Substitutions in a minibinder against a GAF domain-containing protein

The target is a GAF domain-containing protein from Gammaproteobacteria.

Target sequence (possibly a single domain): MFQNTTDFTLYYDNKPEYYQSLVAQLSALLSIERDPVTNMAQTSAFIFQSIPELNWAGFYLNDKDTQLKLGPFQGKVACVHIPFGRGVCGSVAQTREAVCVNNVHQFEGHIACDSASNAEIVIPIIVDDKLIGVLDIDSPKVDRFTNEDVAGMELLVASFIEATQI

Starting binder sequence: RRRLSRRERERMARRFERIARRLMRRFPDDEELQILGRIVLGMIKIFRRSPSSSSRRAALAKIAEKFFEQFKAAVRRLEAQ

In silico complex, binder last:
Amino acid sequence: MFQNTTDFTLYYDNKPEYYQSLVAQLSALLSIERDPVTNMAQTSAFIFQSIPELNWAGFYLNDKDTQLKLGPFQGKVACVHIPFGRGVCGSVAQTREAVCVNNVHQFEGHIACDSASNAEIVIPIIVDDKLIGVLDIDSPKVDRFTNEDVAGMELLVASFIEATQI
Amino acid sequence: RRRLSRRERERMARRFERIARRLMRRFPDDEELQILGRIVLGMIKIFRRSPSSSSRRAALAKIAEKFFEQFKAAVRRLEAQ
Repeated sequence: MFQNTTDFTLYYDNKPEYYQSLVAQLSALLSIERDPVTNMAQTSAFIFQSIPELNWAGFYLNDKDTQLKLGPFQGKVACVHIPFGRGVCGSVAQTREAVCVNNVHQFEGHIACDSASNAEIVIPIIVDDKLIGVLDIDSPKVDRFTNEDVAGMELLVASFIEATQI
Repeated sequence: RRRLSRRERERMARRFERIARRLMRRFPDDEELQILGRIVLGMIKIFRRSPSSSSRRAALAKIAEKFFEQFKAAVRRLEAQ
């Protein structure tokens, strides 16, 4: 039976090496199915269980290039629609640049879908110059994430894109 | 416990890789074994490339050991069937 690691020693000692191990794990996990719904669900659960101190991990999908719509996720119920340009996720959908916000309550245009979230990473998912959606990762701790987490999440998104028919 | 030399680590890594690939081919339809096998192969590749300090290598090896044990357990389950 497959089980994620519960020992976060390497995460705290050497984030880049920890994320390399997660890339290997996620690539293997997604190797037997290419369906996007399945792989988004597995990726969300994998991230949620493999990164300490998260309260949300999931996908928002591009809906007609005007808004994002809630996709597979782990965590509490969330906003269903996020217009492009609104909130951290909507801003990333518009700019197509990854963002790390270490206090979301100070982010201009923040959408308060979950008041317990204080830090956020959003990574755009782009294939053949088309925005598929975003990966959104939240923590209840202010200043939770570093640039090493952003880089790690970008590598995990790349693994997801490679493994998935999208 | 004695630390393995670089040559001993490389020899063991090649052995584990060959065994893992053989077992994956023997049970091609078992999804758990395929996933665990691919993780083990990926961890072997990372471990062989990493010039980490002894403390960082120990942490990575601990992660790898957990997956090696799960892989071995899956094989024992399949052989018992």

Every structure described here, and every gain, loss or lack of change in affinity, is estimated by computation rather than measured.

1. The starting binder, our first parent sequence, has no reliably modelled position on the target, so its contacts are unknown. What do Ile39→Val in its second helix and Lys62→Asn in its third do? Prediction: The mutant is expected to bind more weakly and is dropped. Its placement is also uncertain, so contacts cannot explain the loss.

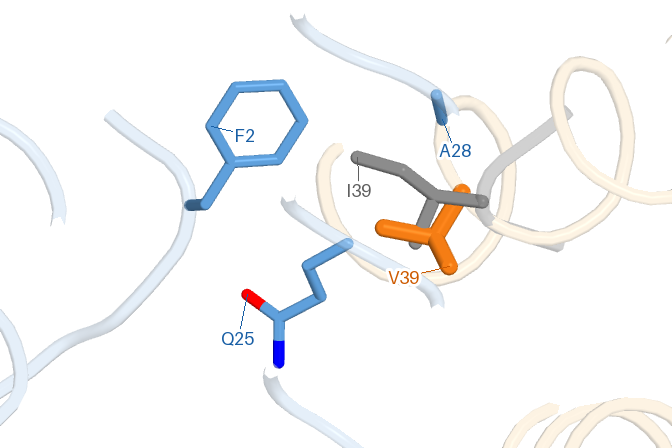
Binder Ile39→Val near target Phe2, Gln25 and Ala28, with the old side chain gray, the new one orange and target residues blue. Here and below, any dashes link polar atoms that lie close in one sampled model; some don't hold up in repeat predictions, and the text doesn't count them.

2. Binder Glu31 (helix 2) and Ala59 (helix 3) have no known partners. What follows from Glu31→Gln with Ala59→Arg? Prediction: The pair is expected to reduce affinity. The binder becomes more positive but still finds no definite site.

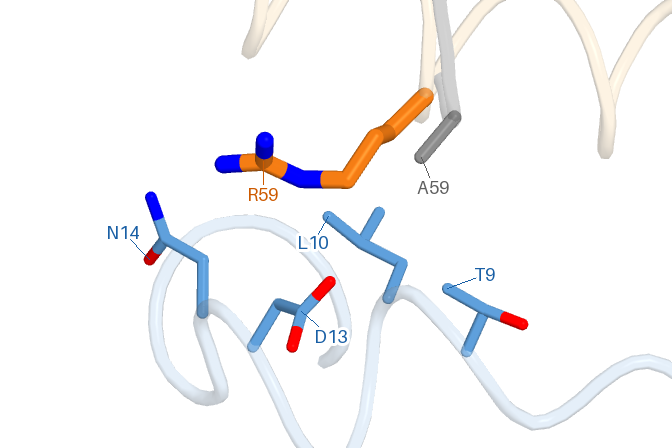
Binder Ala59→Arg with target Thr9, Leu10, Asp13 and Asn14.

3. Does Ile63→Tyr, placing an aromatic ring at a helix 3 position of unknown contacts, alter binding? Prediction: Affinity is expected to stay about the same. Placement remains doubtful, and the parent sequence is retained.

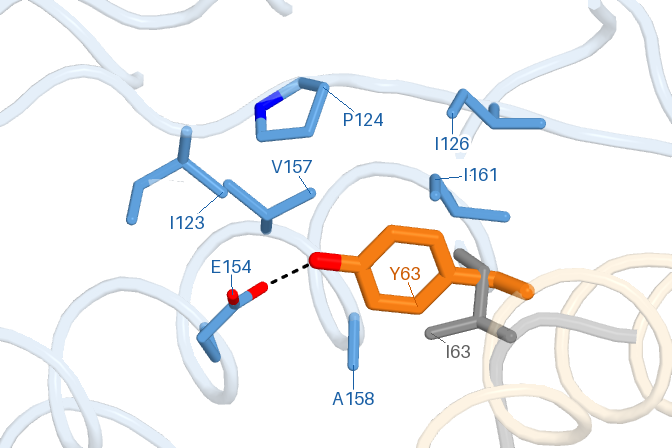
Binder Ile63→Tyr, with the parent overlaid on the mutant's pose, near target Ile123, Pro124, Glu154 and Val157.

4. What if binder Glu31, still without an assigned partner, becomes large and aromatic through Glu31→Trp? Prediction: This mutant is predicted to bind more weakly. No dependable interface emerges to show why.

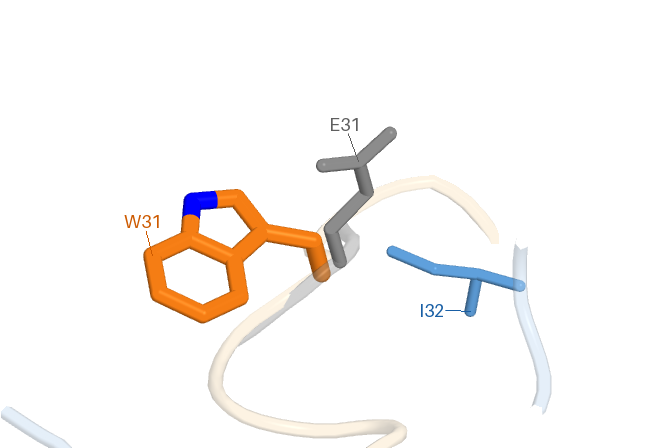
Binder Glu31→Trp beside target Ile32.

5. How do Glu32→Asp and Ile39→Leu in binder helix 2 fare alongside Ala59→Leu in helix 3, all at positions with unresolved contacts? Prediction: Together they are expected to reduce affinity. The complex remains ill defined, and no single substitution can be blamed.

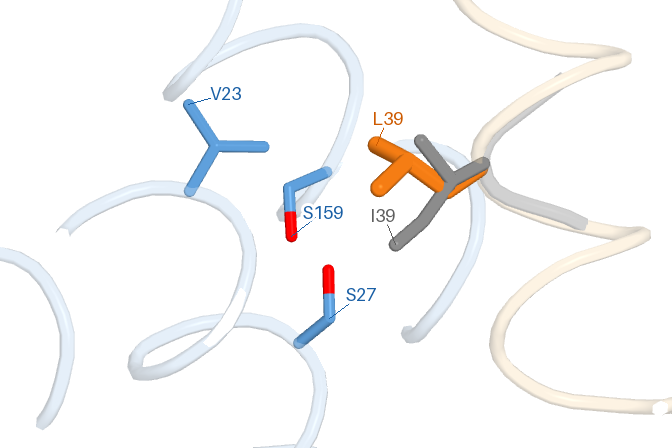
Binder Ile39→Leu, with the parent overlaid on the mutant's pose, near target Val23, Ser27 and Ser159.

6. With the surroundings of binder Ala59 unknown, what does Ala59→Tyr do alone? Prediction: Weaker binding is predicted, so the starting sequence stays. The ring may be too bulky, but the uncertain pose cannot confirm this.

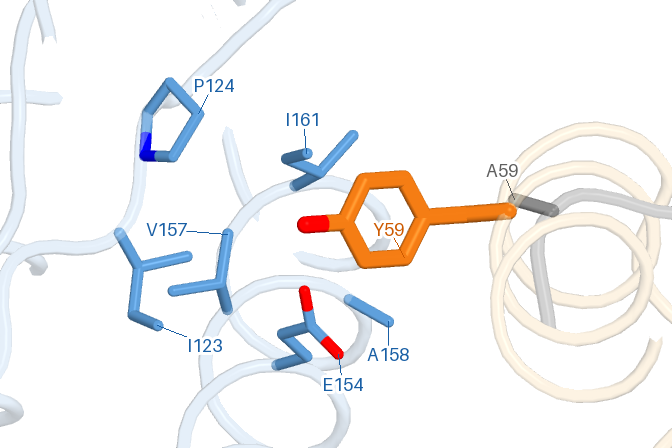
Binder Ala59→Tyr, with the parent overlaid on the mutant's pose, near target Ile123, Glu154, Val157 and Ile161.

7. Binder Arg38 in helix 2 likewise has no established contacts. What is the effect of Arg38→Lys, which preserves the charge? Prediction: The mutant is predicted to bind more tightly and becomes the parent sequence. The binder now takes a defined position, with Lys38 resting against target Ala28 and Ser31 and hydrogen bonding to that serine. Lysine's compact tip may suit these small helical residues better than arginine's broad guanidinium group.

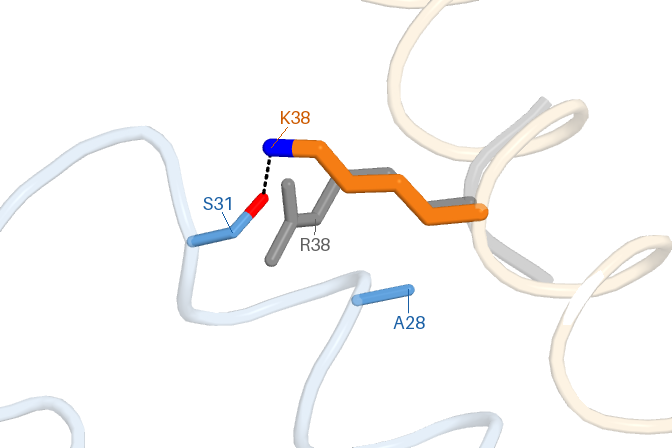
Binder Arg38→Lys with target Ala28 and Ser31.

8. Binder Ala59 touches target Leu10, while binder Ile19 (helix 1) and Phe71 (helix 3) make no lasting target contact. What comes of Ile19→Glu, Ala59→Arg and Phe71→Leu? Prediction: The combination is expected to reduce affinity and is discarded. The binder's position becomes uncertain again. Changing hydrophobic residues away from the interface might disturb its fold, though the three effects cannot be separated.

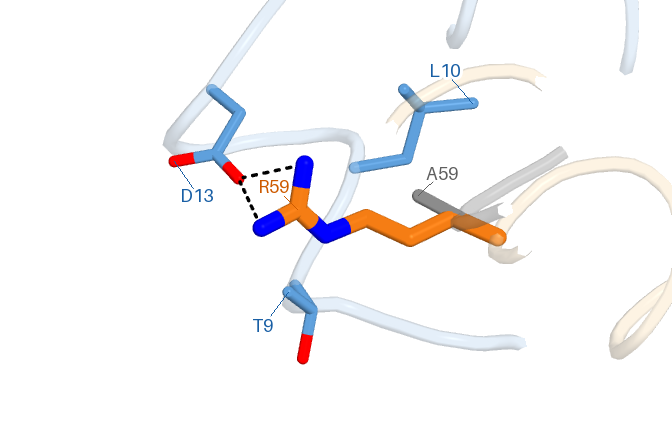
Binder Ala59→Arg with target Thr9, Leu10 and Asp13.

9. Binder Met43 in helix 2 lies against target Ser21. How does Met43→Glu affect binding? Prediction: Little change in affinity is expected, and the parent sequence stands. Glu43 still touches target Ser21 and hydrogen bonds to it and to Gln25, while binder Ile63 loses contact with target Tyr18. That loss, or the cost of stripping water from a carboxylate, may offset the new bonds.

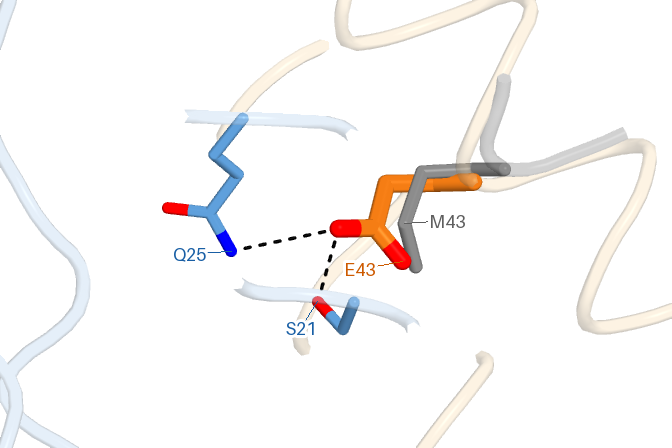
Binder Met43→Glu with target Ser21 and Gln25.

10. Binder Lys66 in helix 3 only grazes target Asn4, Thr5 and Thr6. What happens when Lys66→Gln accompanies Met43→Glu, opposite target Ser21? Prediction: The pair is expected to enhance affinity, and both are carried forward. Gln66 hydrogen bonds to the target backbone at Gln3 and Asn4, and also to Thr5, against which it rests. Glu43 again bonds to target Ser21 and Gln25. Binder Lys62 gains contact with target Asp7, while binder Ile35 leaves target Ala28. Since Glu43 alone is neutral, the gain probably comes from the glutamine amide pairing with the target's N-terminal loop, possibly with help from Glu43.

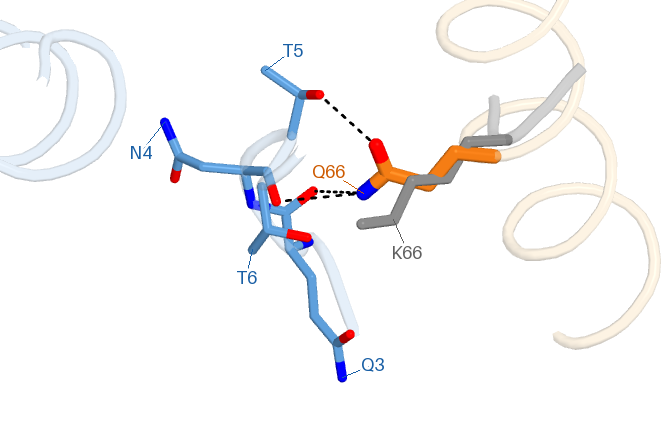
Binder Lys66→Gln with target Gln3, Asn4, Thr5 and Thr6.

11. One turn along helix 3, binder Gln70 touches target Gln3 and hydrogen bonds to its backbone. What does Gln70→Met do? Prediction: The mutant is predicted to bind far more weakly and is set aside. It no longer has a dependable pose. Methionine is similar in size but lacks the amide, suggesting that the backbone bond helps anchor the binder.

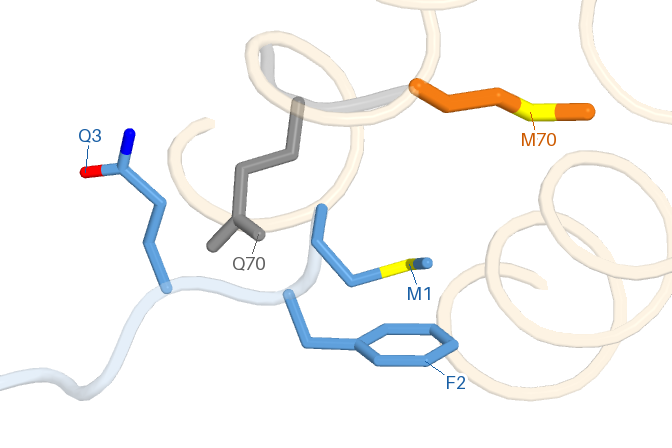
Binder Gln70→Met with target Met1, Phe2 and Gln3.

12. Binder Arg56, early in helix 3, leans on target Asn14. How does Arg56→Thr fare? Prediction: This substitution is expected to enhance affinity and joins the parent sequence. Thr56 hydrogen bonds to target Asn14 and touches Glu17. A shorter side chain may let this end of the helix sit more comfortably against the target.

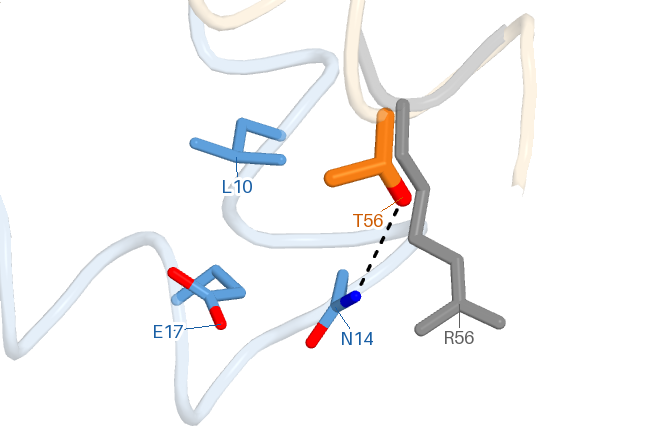
Binder Arg56→Thr with target Leu10, Asn14 and Glu17.

13. Binder Ile35 in helix 2 contacts target Leu29 and Ile32, and binder Ala59 meets target Leu10. What results from Ile35→Leu with Ala59→Met? Prediction: Reduced affinity is expected, so neither is kept. Leu35 touches target Phe2, Ala28 and Leu29 but not Ile32, and Met59 reaches target Thr9, Leu10 and Asp13. Meanwhile, binder Lys38 loses its packing against target Ala28 and Ser31. The added contacts may come at the expense of more useful ones.

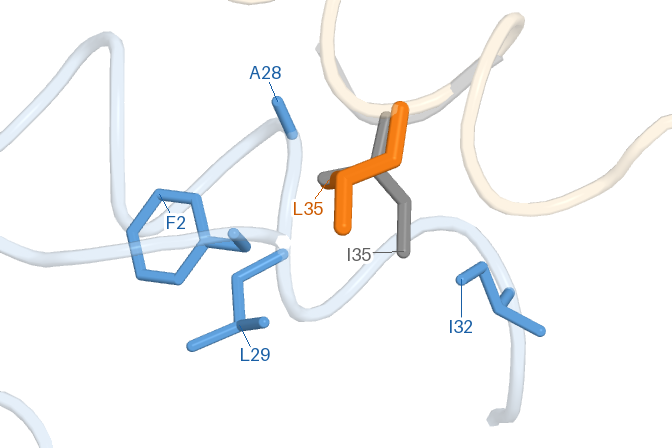
Binder Ile35→Leu with target Phe2, Ala28, Leu29 and Ile32.

14. Pro51, in the binder loop between helices 2 and 3, touches target Glu17, whereas binder Leu33 (helix 2) and Lys72 (helix 3) have no persistent target partners. What do Leu33→Val, Pro51→Arg and Lys72→Met do together? Prediction: The mutant is predicted to bind more tightly, and all three are kept. None of the new side chains steadily contacts the target, but binder Ser50 now hydrogen bonds to target Glu17, and binder Ser52 to target Asn14 and Glu17. Removing proline may free the loop to present its serines, although that substitution is not tested alone.

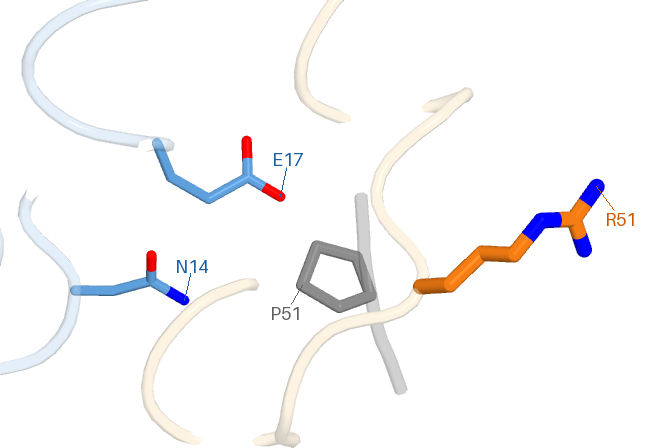
Binder Pro51→Arg with target Asn14 and Glu17.

15. Binder Thr56 now rests against target Asn14 and Glu17, while binder Arg77, late in helix 3, just brushes target Met1. What is the effect of Thr56→Val with Arg77→Glu? Prediction: The pair is expected to reduce affinity greatly and is rejected. Neither new residue holds a target contact, and the binder shifts. Its Ser55 gains a hydrogen bond to target Glu17, but its Ser52 loses its bonds and its Ile39 leaves target Phe2. Either valine's fit or the charge reversal could trigger this rearrangement.

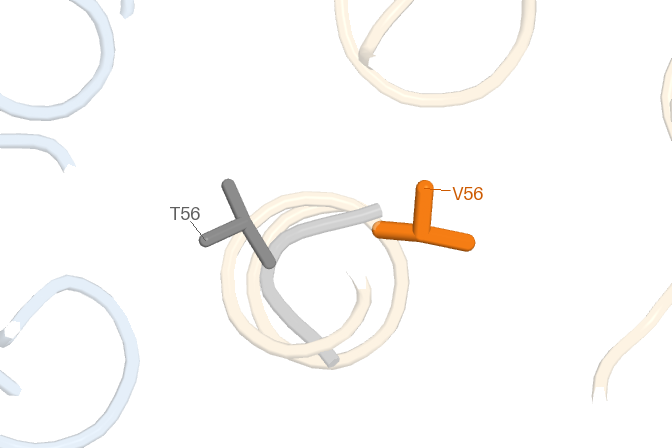
Binder Thr56→Val, with the parent overlaid on the mutant's pose and no target residue near enough to draw.

16. With binder Thr56 against target Asn14 and Glu17, and binder Ala59 against target Leu10, what follows from Thr56→Ile plus Ala59→Arg? Prediction: The mutant is predicted to bind about as tightly as the parent sequence, which stays. Ile56 touches target Leu10, Asp13 and Asn14, and Arg59 forms a salt bridge with target Asp13. Binder Leu60 moves from target Leu10 to Glu17, and binder Lys62 loses its salt bridge to target Asp7. Gains and losses plausibly cancel, and a hydroxyl at position 56 appears dispensable in this combination.

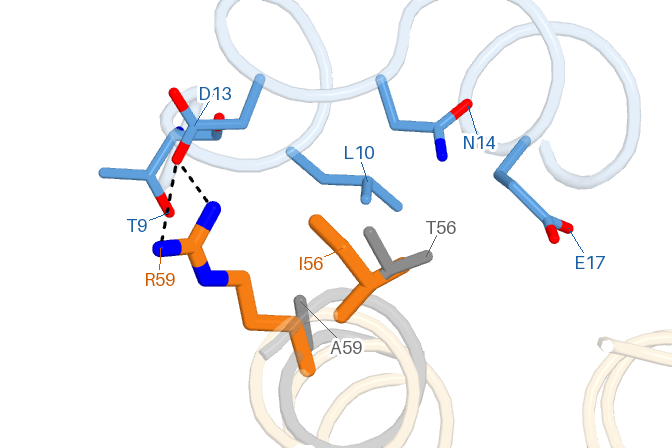
Binder Thr56→Ile and Ala59→Arg with target Thr9, Leu10, Asp13, Asn14 and Glu17.

17. Binder Phe67 in helix 3 sits against target Phe2 and Gln25. What does Phe67→Gln do? Prediction: Much weaker binding is predicted, and the parent sequence is retained. Gln67 only skims target Gln25. Binder Ile39 also loses target Phe2, and binder Gln66 its hydrogen bond to target Thr5. The aromatic ring probably holds target Phe2 in place, organizing the N-terminal loop for neighbouring contacts.

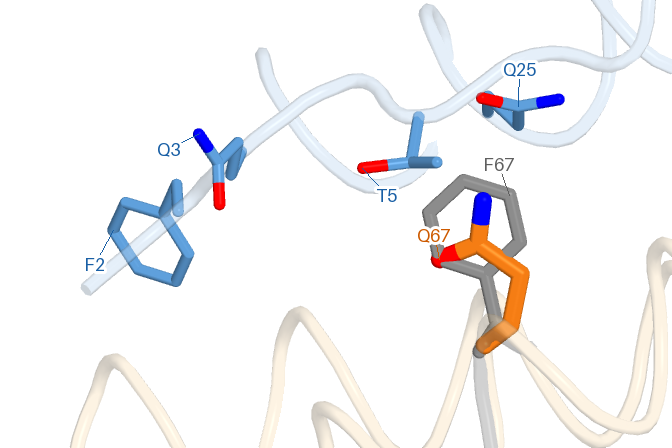
Binder Phe67→Gln with target Phe2, Gln3, Thr5 and Gln25.

The best design overall carries Leu33→Val, Arg38→Lys, Met43→Glu, Pro51→Arg, Arg56→Thr, Lys66→Gln and Lys72→Met. It is predicted to bind far more tightly than the starting binder, through a confidently modelled interface.

Final binder sequence: RRRLSRRERERMARRFERIARRLMRRFPDDEEVQILGKIVLGEIKIFRRSRSSSSTRAALAKIAEQFFEQFMAAVRRLEAQ

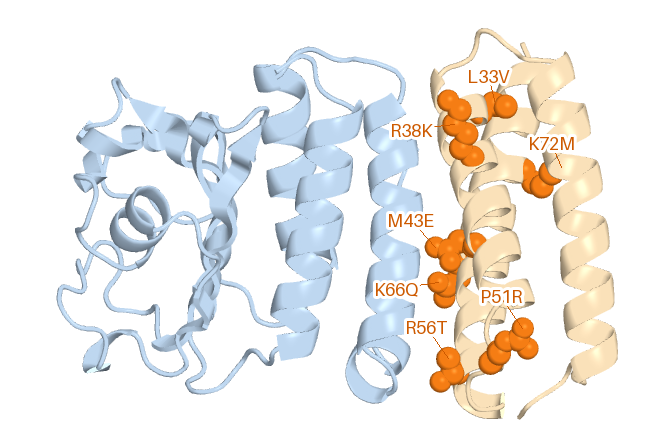
The final complex, with the target pale blue, the binder pale orange and side chains that differ from the start as orange spheres.

The predictions favor a binder that holds the target's N-terminal loop with both hydrophobic packing and hydrogen bonds. The clearest evidence supports aromatic Phe67, which joins binder Leu36 and Ile39 around target Phe2, and amides at binder positions 66 and 70, which bond to target Thr5 and the Gln3 backbone.

Along the target's helix, they favor lysine at binder position 38, facing target Ala28 and Ser31. Binder Ile35 covers target Ala28, Leu29 and Ile32, while binder Glu43 pairs with target Ser21 and Gln25, though it brings no predicted gain alone. Near target Asn14 and Glu17, the preferred binder has threonine rather than arginine at 56 and loop serines at 50 and 52 available for hydrogen bonds. Its Ala59 and Leu60 meet target Leu10, and its Lys62 pairs with target Asp7.

The predictions argue most directly against giving up the ring at binder position 67 or the amide at 70. They also disfavor combinations that dislodge binder Lys38 or Ser52, and no mutant with a larger residue at position 59 is expected to enhance affinity.